# Side-chain replacements in a nanobody modelled against an Advenella cupin

A tryptophan flanked by two arginines marks the site considered here, on a cupin domain-containing protein from Advenella. Beside their strand runs a loop of small residues surrounding a leucine. The binder is a nanobody (VHH). All structures and effects on binding described here come from computational prediction, and none from experiment.

Target sequence: MLRCVRVYTDSRGQVQAQEGTLKYDEAERGDFTTAQMSANKVFFRHTPAGLASAWHPDPNRQLVVTLKGHLAFETEAGQHFEIREGDVLFTEETGGKGHRWRMIGDEPWVRVYITLPQDAVVPFMEN

Starting nanobody: QVQLQESGGGLVQAGGSLRLSCAAAGRTDGIYFMGWFRQAPGKEREFVGTMDLDDGKTYYADSVKGRFIISRDNAKNTVYLQMNSLKPEDTAVYYCAALRPREDGGGATLYWGQGTQVTVSS

In silico complex, binder last:
């Protein structure tokens, strides 16, 4: 299972989170593969341990794949979730106060951002 | 923009205590995070302890939990680091850090002080 947390702005303009997964399609030669997604830009970010964000919506519709680190997230709606190595964060906020995060422990946060065009279909399955 | 001034560093014997201060000046409205980081010779800068300035919650690196205590003054422009039960391994330059949201909405700016030396002798 590939864990994915979706962060989005609901119909009231409030940012919410949904726990889920990215759906794999059946394998061709023993592999399981998600549907392909169009992407715009890919970049990596390294944040030293101990830092935290302000409240913000992410600027892009994007996937953020954590390669190392441990984070606590809070949404505007008061939801809390953690992100660890191997987790996918799917943000598609269109407004609102957004979310904030704080780093847990002594490890840095290393992650890749994959920005998505608005018409990209993310194979997200809510739990 | 934001200026951070540390004070209180010095030489202390193992088992002793020391109190560091960090005063923030300039555009201090909107600072949501202040804290302490340290760098020993030949090592990367590491977090020591931080405070969320909205709710006052504090967070510490495992190596200092139970020995170091972060507090702040009533104006929220100054944070302190009370360092107790000091060990030679705590010898480092200690830096104050603060985070303030950028005006353009593109995240936050991280500000650093100049650092203050703490030396713990055995």
């Amino acid at each position: 299972m590939l864990r994915c947390v979706r962060v989005y702005t609901d119909s009231r303009g409030q940012v919410q989170a949904q726990e889920g997964t990215l759906k794999y399609d059946e394998a061709e030669r023993g592999d399981f593969t998600t549907a392909q997604m169009s992407a715009n830009k890919v970049f990596f970010r390294h944040t030293p341990a101990g830092l935290a964000s302000a409240w913000h919506p992410d600027p892009n519709r994007q996937l953020v794949v954590t390669l190392k680190g441990h984070l606590a997230f809070e949404t505007e709606a008061g939801q809390h979730f953690e992100i660890r190595e191997g987790d996918v964060l799917f943000t598609e906020e269109t407004g609102g106060k957004g979310h904030r995060w704080r780093m847990i422990g002594d490890e840095p946060w290393v992650r890749v951002y994959i920005t998505l065009p608005q018409d990209a279909v993310v194979p997200f399955m809510e739990n | 923009q934001v200026q951070l001034q540390e004070s209180g560093g010095g030489l202390v014997q193992a088992g002793g205590s020391l109190r560091l201060s960090c005063a923030a000046a300039g555009r201090t409205d909107g600072i949501y995070f202040m804290g302490w980081f340290r760098q020993a010779p030949g090592k990367e800068r590491e977090f020591v302890g931080t405070m969320d300035l909205d709710d006052g919650k504090t967070y510490y690196a495992d190596s200092v939990k139970g020995r170091f205590i972060i507090s702040r003054d009533n104006a929220k422009n100054t944070v302190y680091l009370q360092m107790n039960s000091l060990k030679p391994e705590d010898t480092a330059v200690y830096y104050c850090a603060a985070l303030r949201p950028r005006e353009d909405g593109g995240g936050a700016t991280l500000y650093w002080g100049q650092g203050t030396q703490v030396t713990v002798s055995s």

Residues are numbered sequentially along each chain, without an antibody numbering scheme. Replacements are always in the binder, and each mutant is built on, and compared with, the best design so far.

At the start, binder Y32 lies against target A52, S53 and A54 and hydrogen-bonds to the backbone of A52 and A54. Binder F33 covers target G50 to A52, binder F47 meets target A49 and G50, and binder F37 and L110 rest on target L51. Along the strand, binder D52 forms a salt bridge with target R100, and binder Y59 leans on target R102.

## T50K and L110A

With T50K in CDR2 and L110A in CDR3, the mutant scores far below the starting design. Binder T50 only grazes target G50, while L110 packs against target L51. The mutant has no reliable pose. Lysine may be repelled by the nearby target R102, and alanine offers less nonpolar surface, but the two effects cannot be separated.

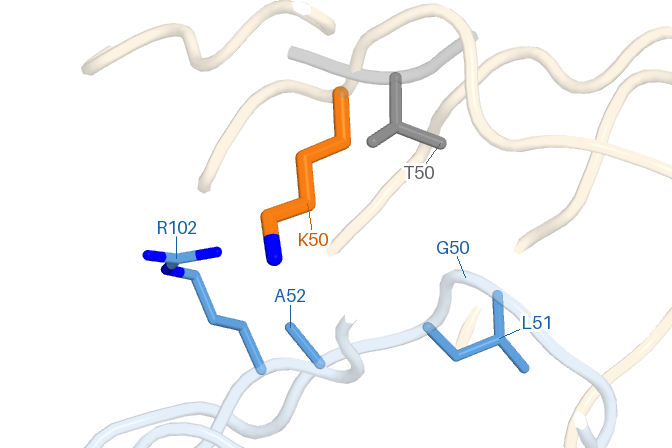
T50K is shown with target G50, L51, A52 and R102, with the old side chain gray, the new one orange and target residues blue, as in all close-ups. Each close-up shows one of several predicted models, with close polar atoms joined by dashes; only those that persist from model to model count as bonds in the text.

## L99V

L99V, alone in CDR3, scores far below the starting design. The leucine makes only marginal contact with target L51 and A52, yet with valine the model cannot place the binder confidently. Such light contacts do not explain the result; a shorter, β-branched side chain may disturb the shape of CDR3.

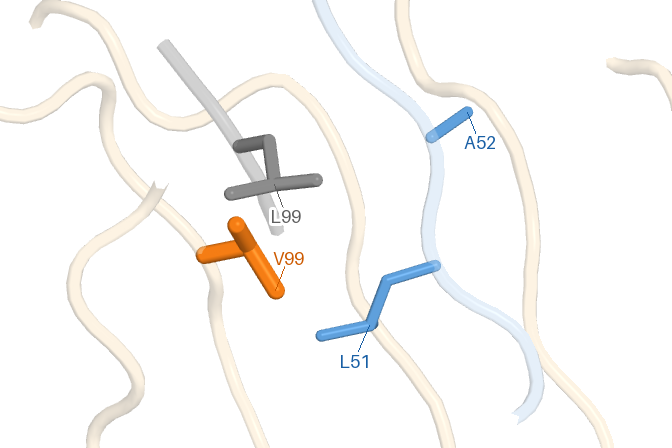
L99V is shown beside target L51 and A52.

## Y59A

The CDR2 replacement Y59A scores below the starting design. The tyrosine ring lies against target R102, whereas alanine makes no lasting contact. Elsewhere, binder D54 and D55 gain salt bridges to target R100 and binder D62 gains a backbone hydrogen bond to target D106, while binder L110 leaves target L51. The new polar contacts apparently do not repay the lost packing.

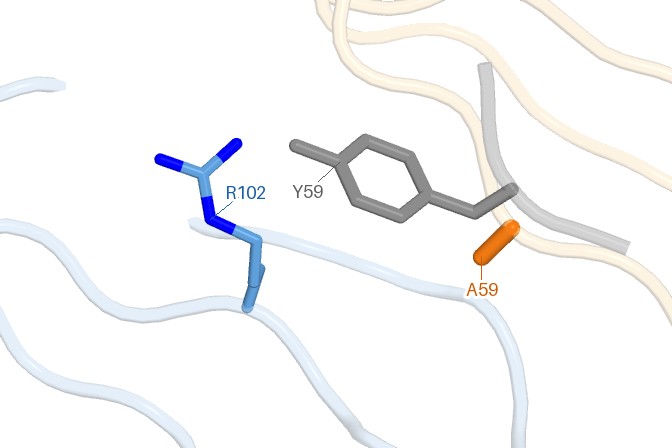
Y59A is shown next to target R102.

## K57S

K57S in CDR2 scores level with the starting design, which is retained. Neither lysine nor serine touches the target consistently, so exchanging a long, charged side chain for a small, neutral one seems to matter little in this pose.

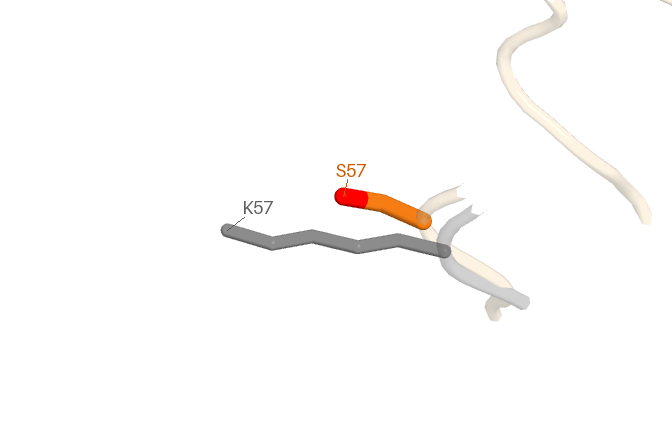
K57S is shown with no target residue near enough to be drawn.

## Y32D, F33Y and Y59D

Combining Y32D and F33Y in CDR1 with Y59D in CDR2 gives a mutant that scores far below the starting design. No dependable pose emerges. The aspartates remove the rings that meet target A52 to A54 and R102, and F33Y adds a hydroxyl near the nonpolar stretch from target G50 to A52. Any of these could contribute.

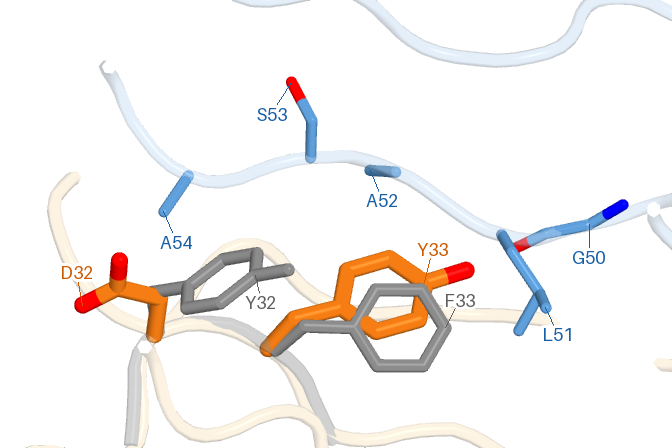
Y32D and F33Y are laid onto the earlier design's pose, with target G50 to A54.

## K57R, D104G and L110I

The mutant carrying K57R in CDR2 with D104G and L110I in CDR3 scores below the starting design. Binder positions 57 and 104 make no stable target contact before or after. Isoleucine at 110 only brushes target L51, although binder L99 now packs against it. That looser contact may matter, as may added loop flexibility from glycine, but neither is tested alone.

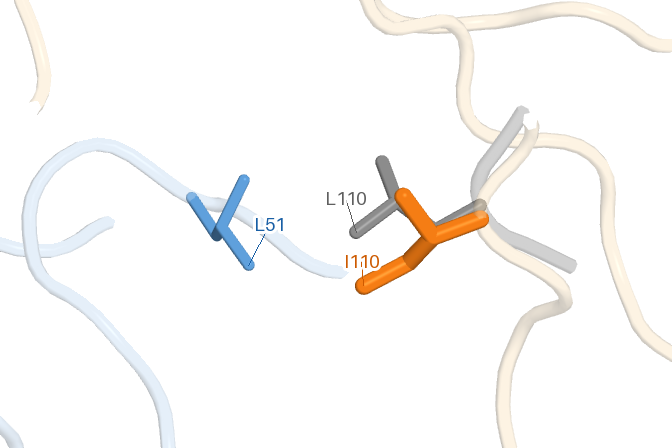
L110I is shown beside target L51.

## F33L and L110E

Together, F33L in CDR1 and L110E in CDR3 score below the starting design. Binder F33 spans target G50, L51 and A52, but leucine reaches only A52. Glutamate at 110 scarcely meets target L51, and its charge is a poor match for a hydrocarbon side chain. Withdrawing from L51 at both positions at once plausibly accounts for the decline.

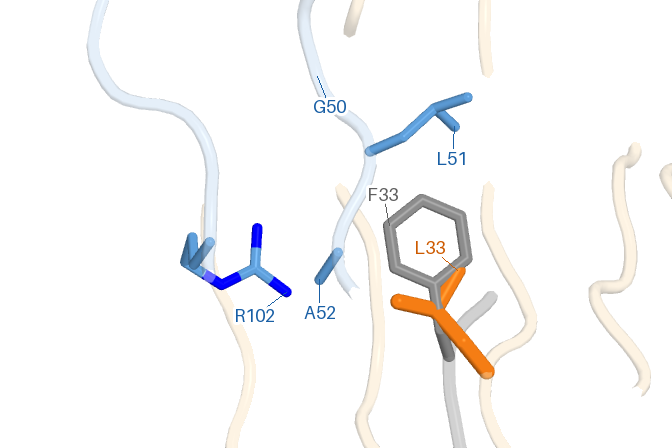
F33L is shown with target G50, L51, A52 and R102.

## Y32R, D52W and L110I

Y32R, D52W and L110I, one in each CDR, yield a mutant scoring far below the starting design. The original residues supply hydrogen bonds to the target loop backbone, the salt bridge to target R100 and packing on target L51, respectively. With all of them changed, the pose is too uncertain to read, and no single replacement can be blamed.

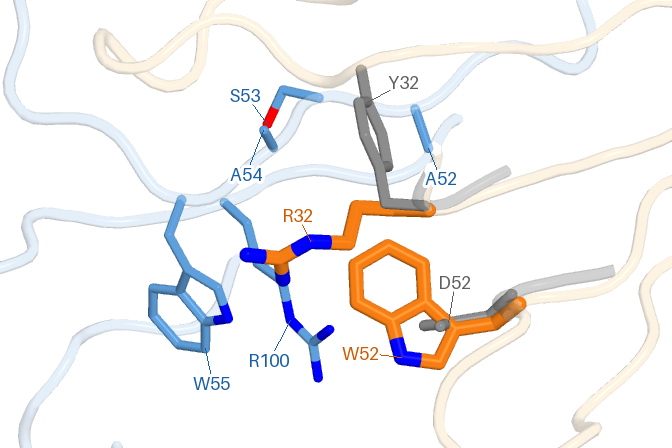
Y32R and D52W are laid onto the earlier design's pose, with target A52 to W55 and R100.

## D55E and L99W

Pairing D55E in CDR2 with L99W in CDR3 scores far below the starting design. Binder D55 has no persistent contact, L99 lightly touches target L51 and A52, and the mutant lacks a trustworthy pose. Since valine at 99 also fares poorly, this position may need leucine's particular shape, though D55E could contribute.

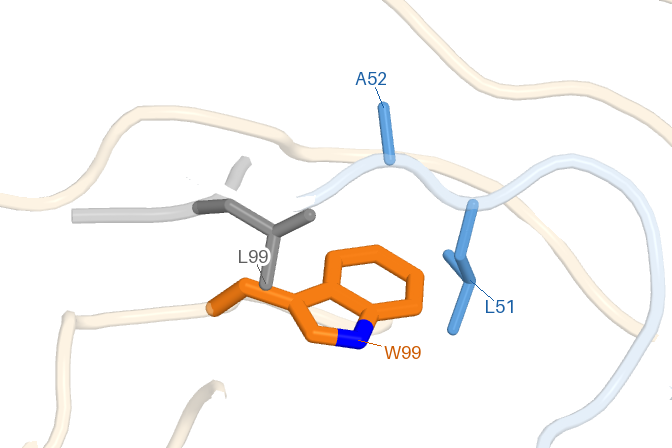
L99W is shown beside target L51 and A52.

## D52W and A108F

With D52W in CDR2 and A108F in CDR3, the mutant scores above the starting design and becomes the best design so far. Binder W52 gives up the aspartate's salt bridge but packs against target A52, R100, W101 and R102 and hydrogen-bonds to the backbone of target S53. Binder F108 reaches target T47 and L51, where alanine made no lasting contact.

Binder D54 and D55 take over the pairing with target R100, which also comes near the like-charged binder K57. Binder Y32 loses its hydrogen bond to target A54, binder F47 leaves target A49, and binder D62 moves away from the like-charged target D106. Broad aromatic surfaces probably suit the leucine and the long arginine side chains, but the two replacements share the credit.

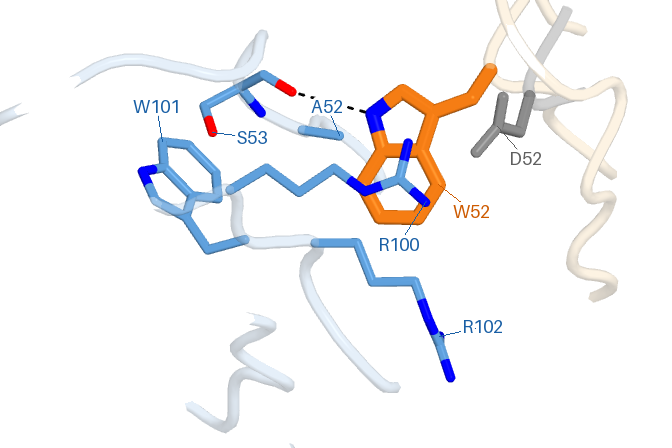
D52W is shown with target A52, S53, R100, W101 and R102.

## W52D, D55E and R100G

W52D and D55E in CDR2, joined by R100G in CDR3, score far below the best design so far. No confident placement is found. The mutant removes the tryptophan that links the target's loop and strand, and lengthens an acid paired with target R100. The binder's own R100 has no steady target contact, but glycine there could loosen CDR3.

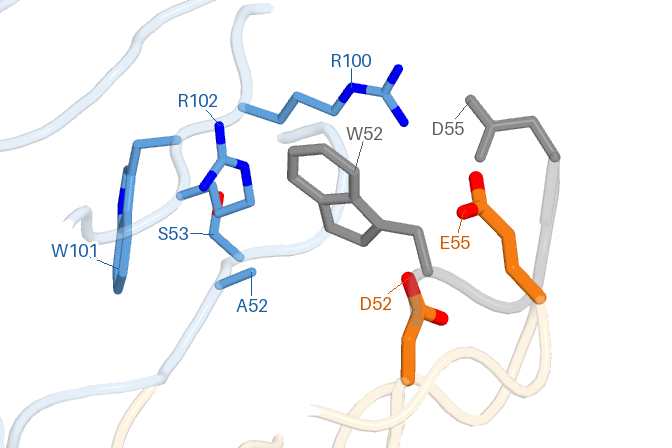
W52D and D55E are shown with target A52, S53, R100, W101 and R102.

## Y32I and K57Y

A mutant with Y32I in CDR1 and K57Y in CDR2 scores far below the best design so far. Its pose is unresolved. K57Y removes a positive charge near target R100, which might be expected to help. Isoleucine, however, lacks both the ring that lies along target A52 to A54 and a side-chain group able to hydrogen-bond, making Y32I the likelier cause.

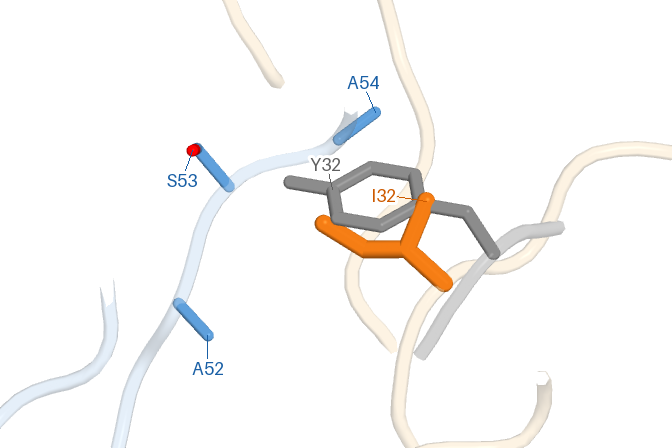
Y32I is shown beside target A52, S53 and A54.

## Y32L, Y59K and L99I

Introducing Y32L, Y59K and L99I across the three CDRs leaves the mutant scoring far below the best design so far. The model settles on no convincing pose. Binder Y32 is stripped of its ring and hydroxyl, lysine brings positive charge to the position facing target R102, and L99, which now packs on target L51, becomes β-branched. Each is a possible liability.

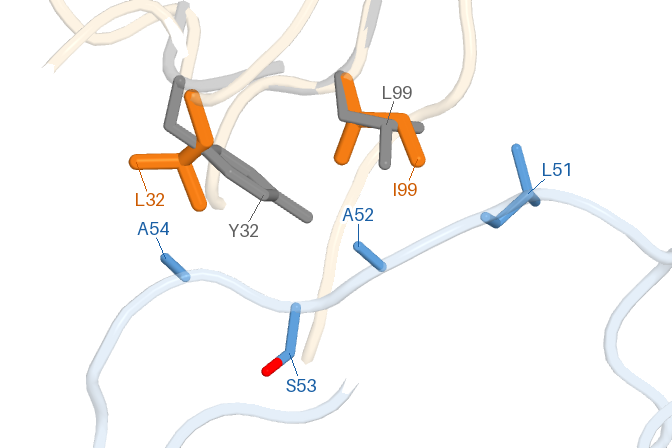
Y32L and L99I are laid onto the earlier design's pose, with target L51 to A54.

## W52D, F108A and T109I

The reversions W52D and F108A, with T109I in CDR3, score below the best design so far. Binder D52 recovers its salt bridge to target R100 and Y32 its hydrogen bond to target A54, but the packing from both aromatic rings disappears, as does that of binder L99 on target L51. Position 109 stays clear of the target with either residue. This supports the value of the aromatic pair without distinguishing its members.

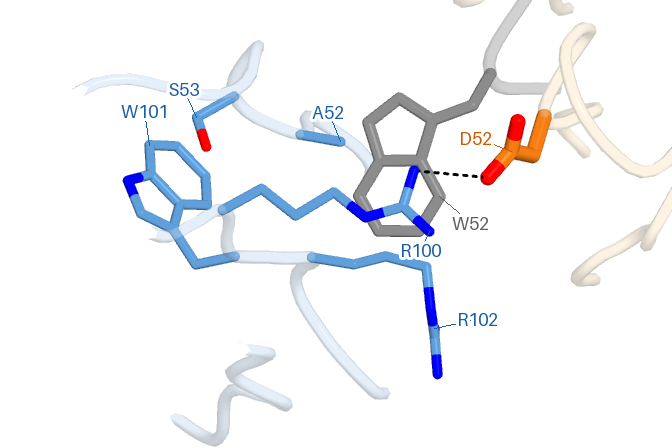
W52D is shown with target A52, S53, R100, W101 and R102.

## Y32I, F33Y and D55F

When Y32I and F33Y in CDR1 accompany D55F in CDR2, the mutant scores far below the best design so far. No reliable pose is available. The replacements alter both rings on the target loop and remove an acid paired with target R100. Loss of Y32 is common to several unplaceable mutants, though always alongside other changes.

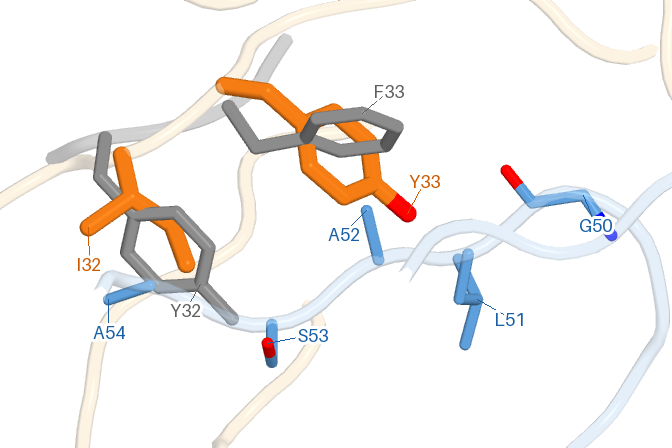
Y32I and F33Y are laid onto the earlier design's pose, with target G50 to A54.

## F33I, W52E and Y59E

F33I in CDR1 with W52E and Y59E in CDR2 scores far below the best design so far. Binder I33 keeps target A52 but loses L51, and E52 merely skims target R102. Binder E59 forms a salt bridge with R102, while binder D54 and D55 lose theirs to target R100. New contacts from binder F37, F47 and T50 to target P48, A49 and G50 suggest a shifted pose. Added acids appear unable to substitute for the lost rings.

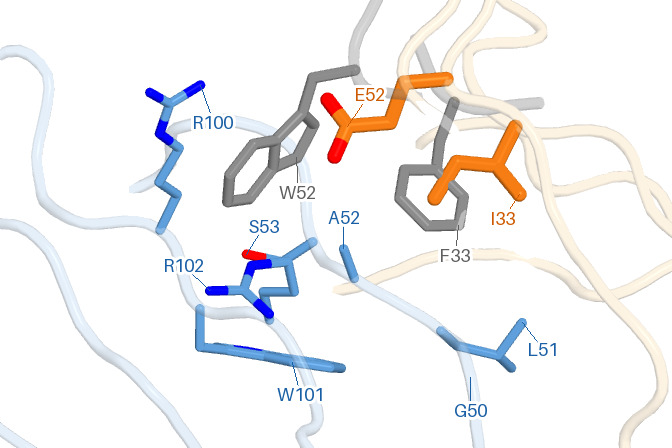
W52E and F33I are shown with target G50 to S53 and R100 to R102.

## T50D

T50D alone in CDR2 scores above the best design so far and is carried forward. Threonine barely reaches target G50, whereas aspartate forms a salt bridge with target R102. Binder Y59 also gains a hydrogen bond to the backbone of target G105. The likely benefit is a complementary charge added without sacrificing a ring, consistent with the poor result of the mutant containing lysine here.

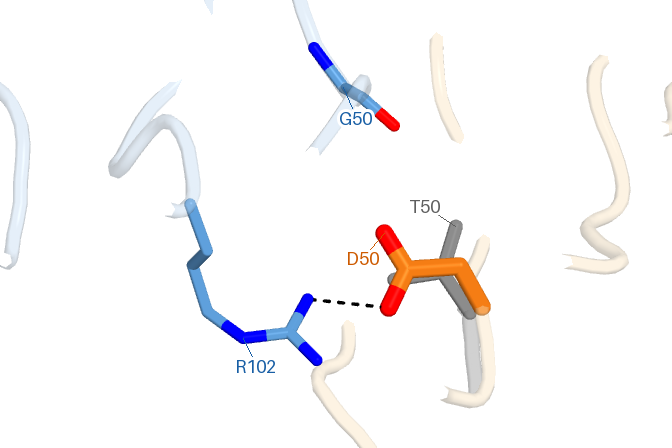
T50D is shown with target G50 and R102.

## F33L, M34R and L110I

With F33L and M34R in CDR1 and L110I in CDR3, the mutant scores above the best design so far and takes its place. Binder L33 keeps target A52 but gives up L51, I110 packs on target L51 as leucine did, and position 34 makes no steady contact either way. These contacts do not explain the gain. F33L and L110I both appear in earlier, lower-scoring mutants, so their effects may depend on context, such as F108 now covering target L51.

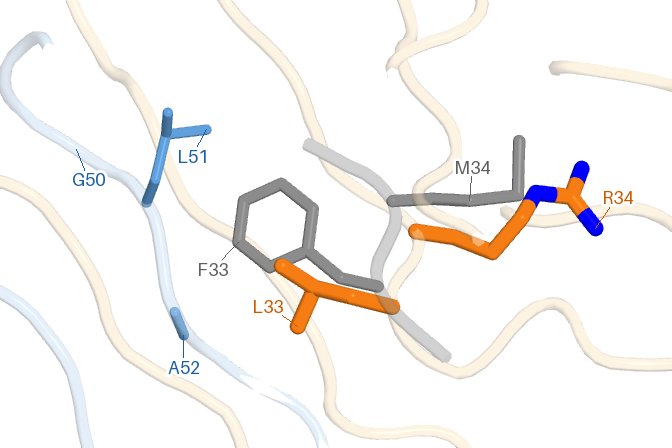
F33L and M34R are shown with target G50, L51 and A52.

## What the predictions favor at this site

The best design overall carries F33L, M34R, T50D, D52W, A108F and L110I. It scores far above the start, and its interface is predicted with confidence.

Final nanobody: QVQLQESGGGLVQAGGSLRLSCAAAGRTDGIYLRGWFRQAPGKEREFVGDMWLDDGKTYYADSVKGRFIISRDNAKNTVYLQMNSLKPEDTAVYYCAALRPREDGGGFTIYWGQGTQVTVSS

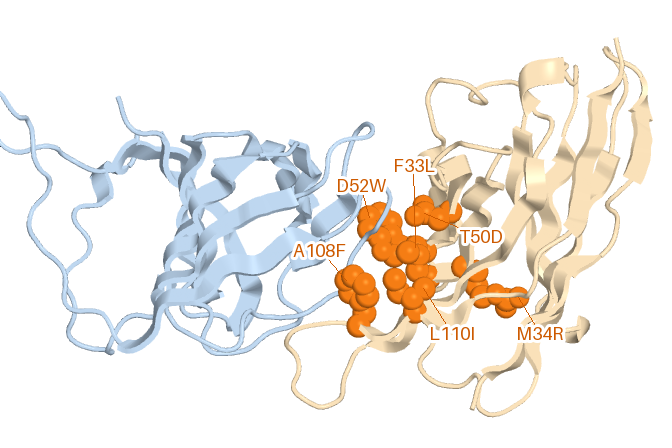
The final complex is shown with the target pale blue, the binder pale orange and side chains that differ from the start as orange spheres.

On the target loop, the predictions favor tyrosine at binder position 32, lying along A52 to A54 and hydrogen-bonding to the backbone. Target L51 calls for nonpolar neighbors, here binder L99, F108 and I110, with F108 also reaching target W101. Binder L33 and F47 cover target A52 and G50.

Along the strand, the favored combination is rings and acids. Binder W52 spans the loop and target R100 to R102, while binder Y59 rests on target R102 and I104. Binder D50 pairs with target R102, and binder D54 and D55 with target R100. Binder K57 finds a salt bridge to target E74, although it remains near the like-charged R100.

The predictions argue against shortening L99 to valine or Y59 to alanine, each tested alone. Combined replacements suggest also avoiding the loss of Y32, positive charge facing target R102, small or charged residues at binder position 110, and exchanging the rings at 52 and 59 for acids. Expected binding is best when acids meet the target's arginines and the surrounding packing stays intact.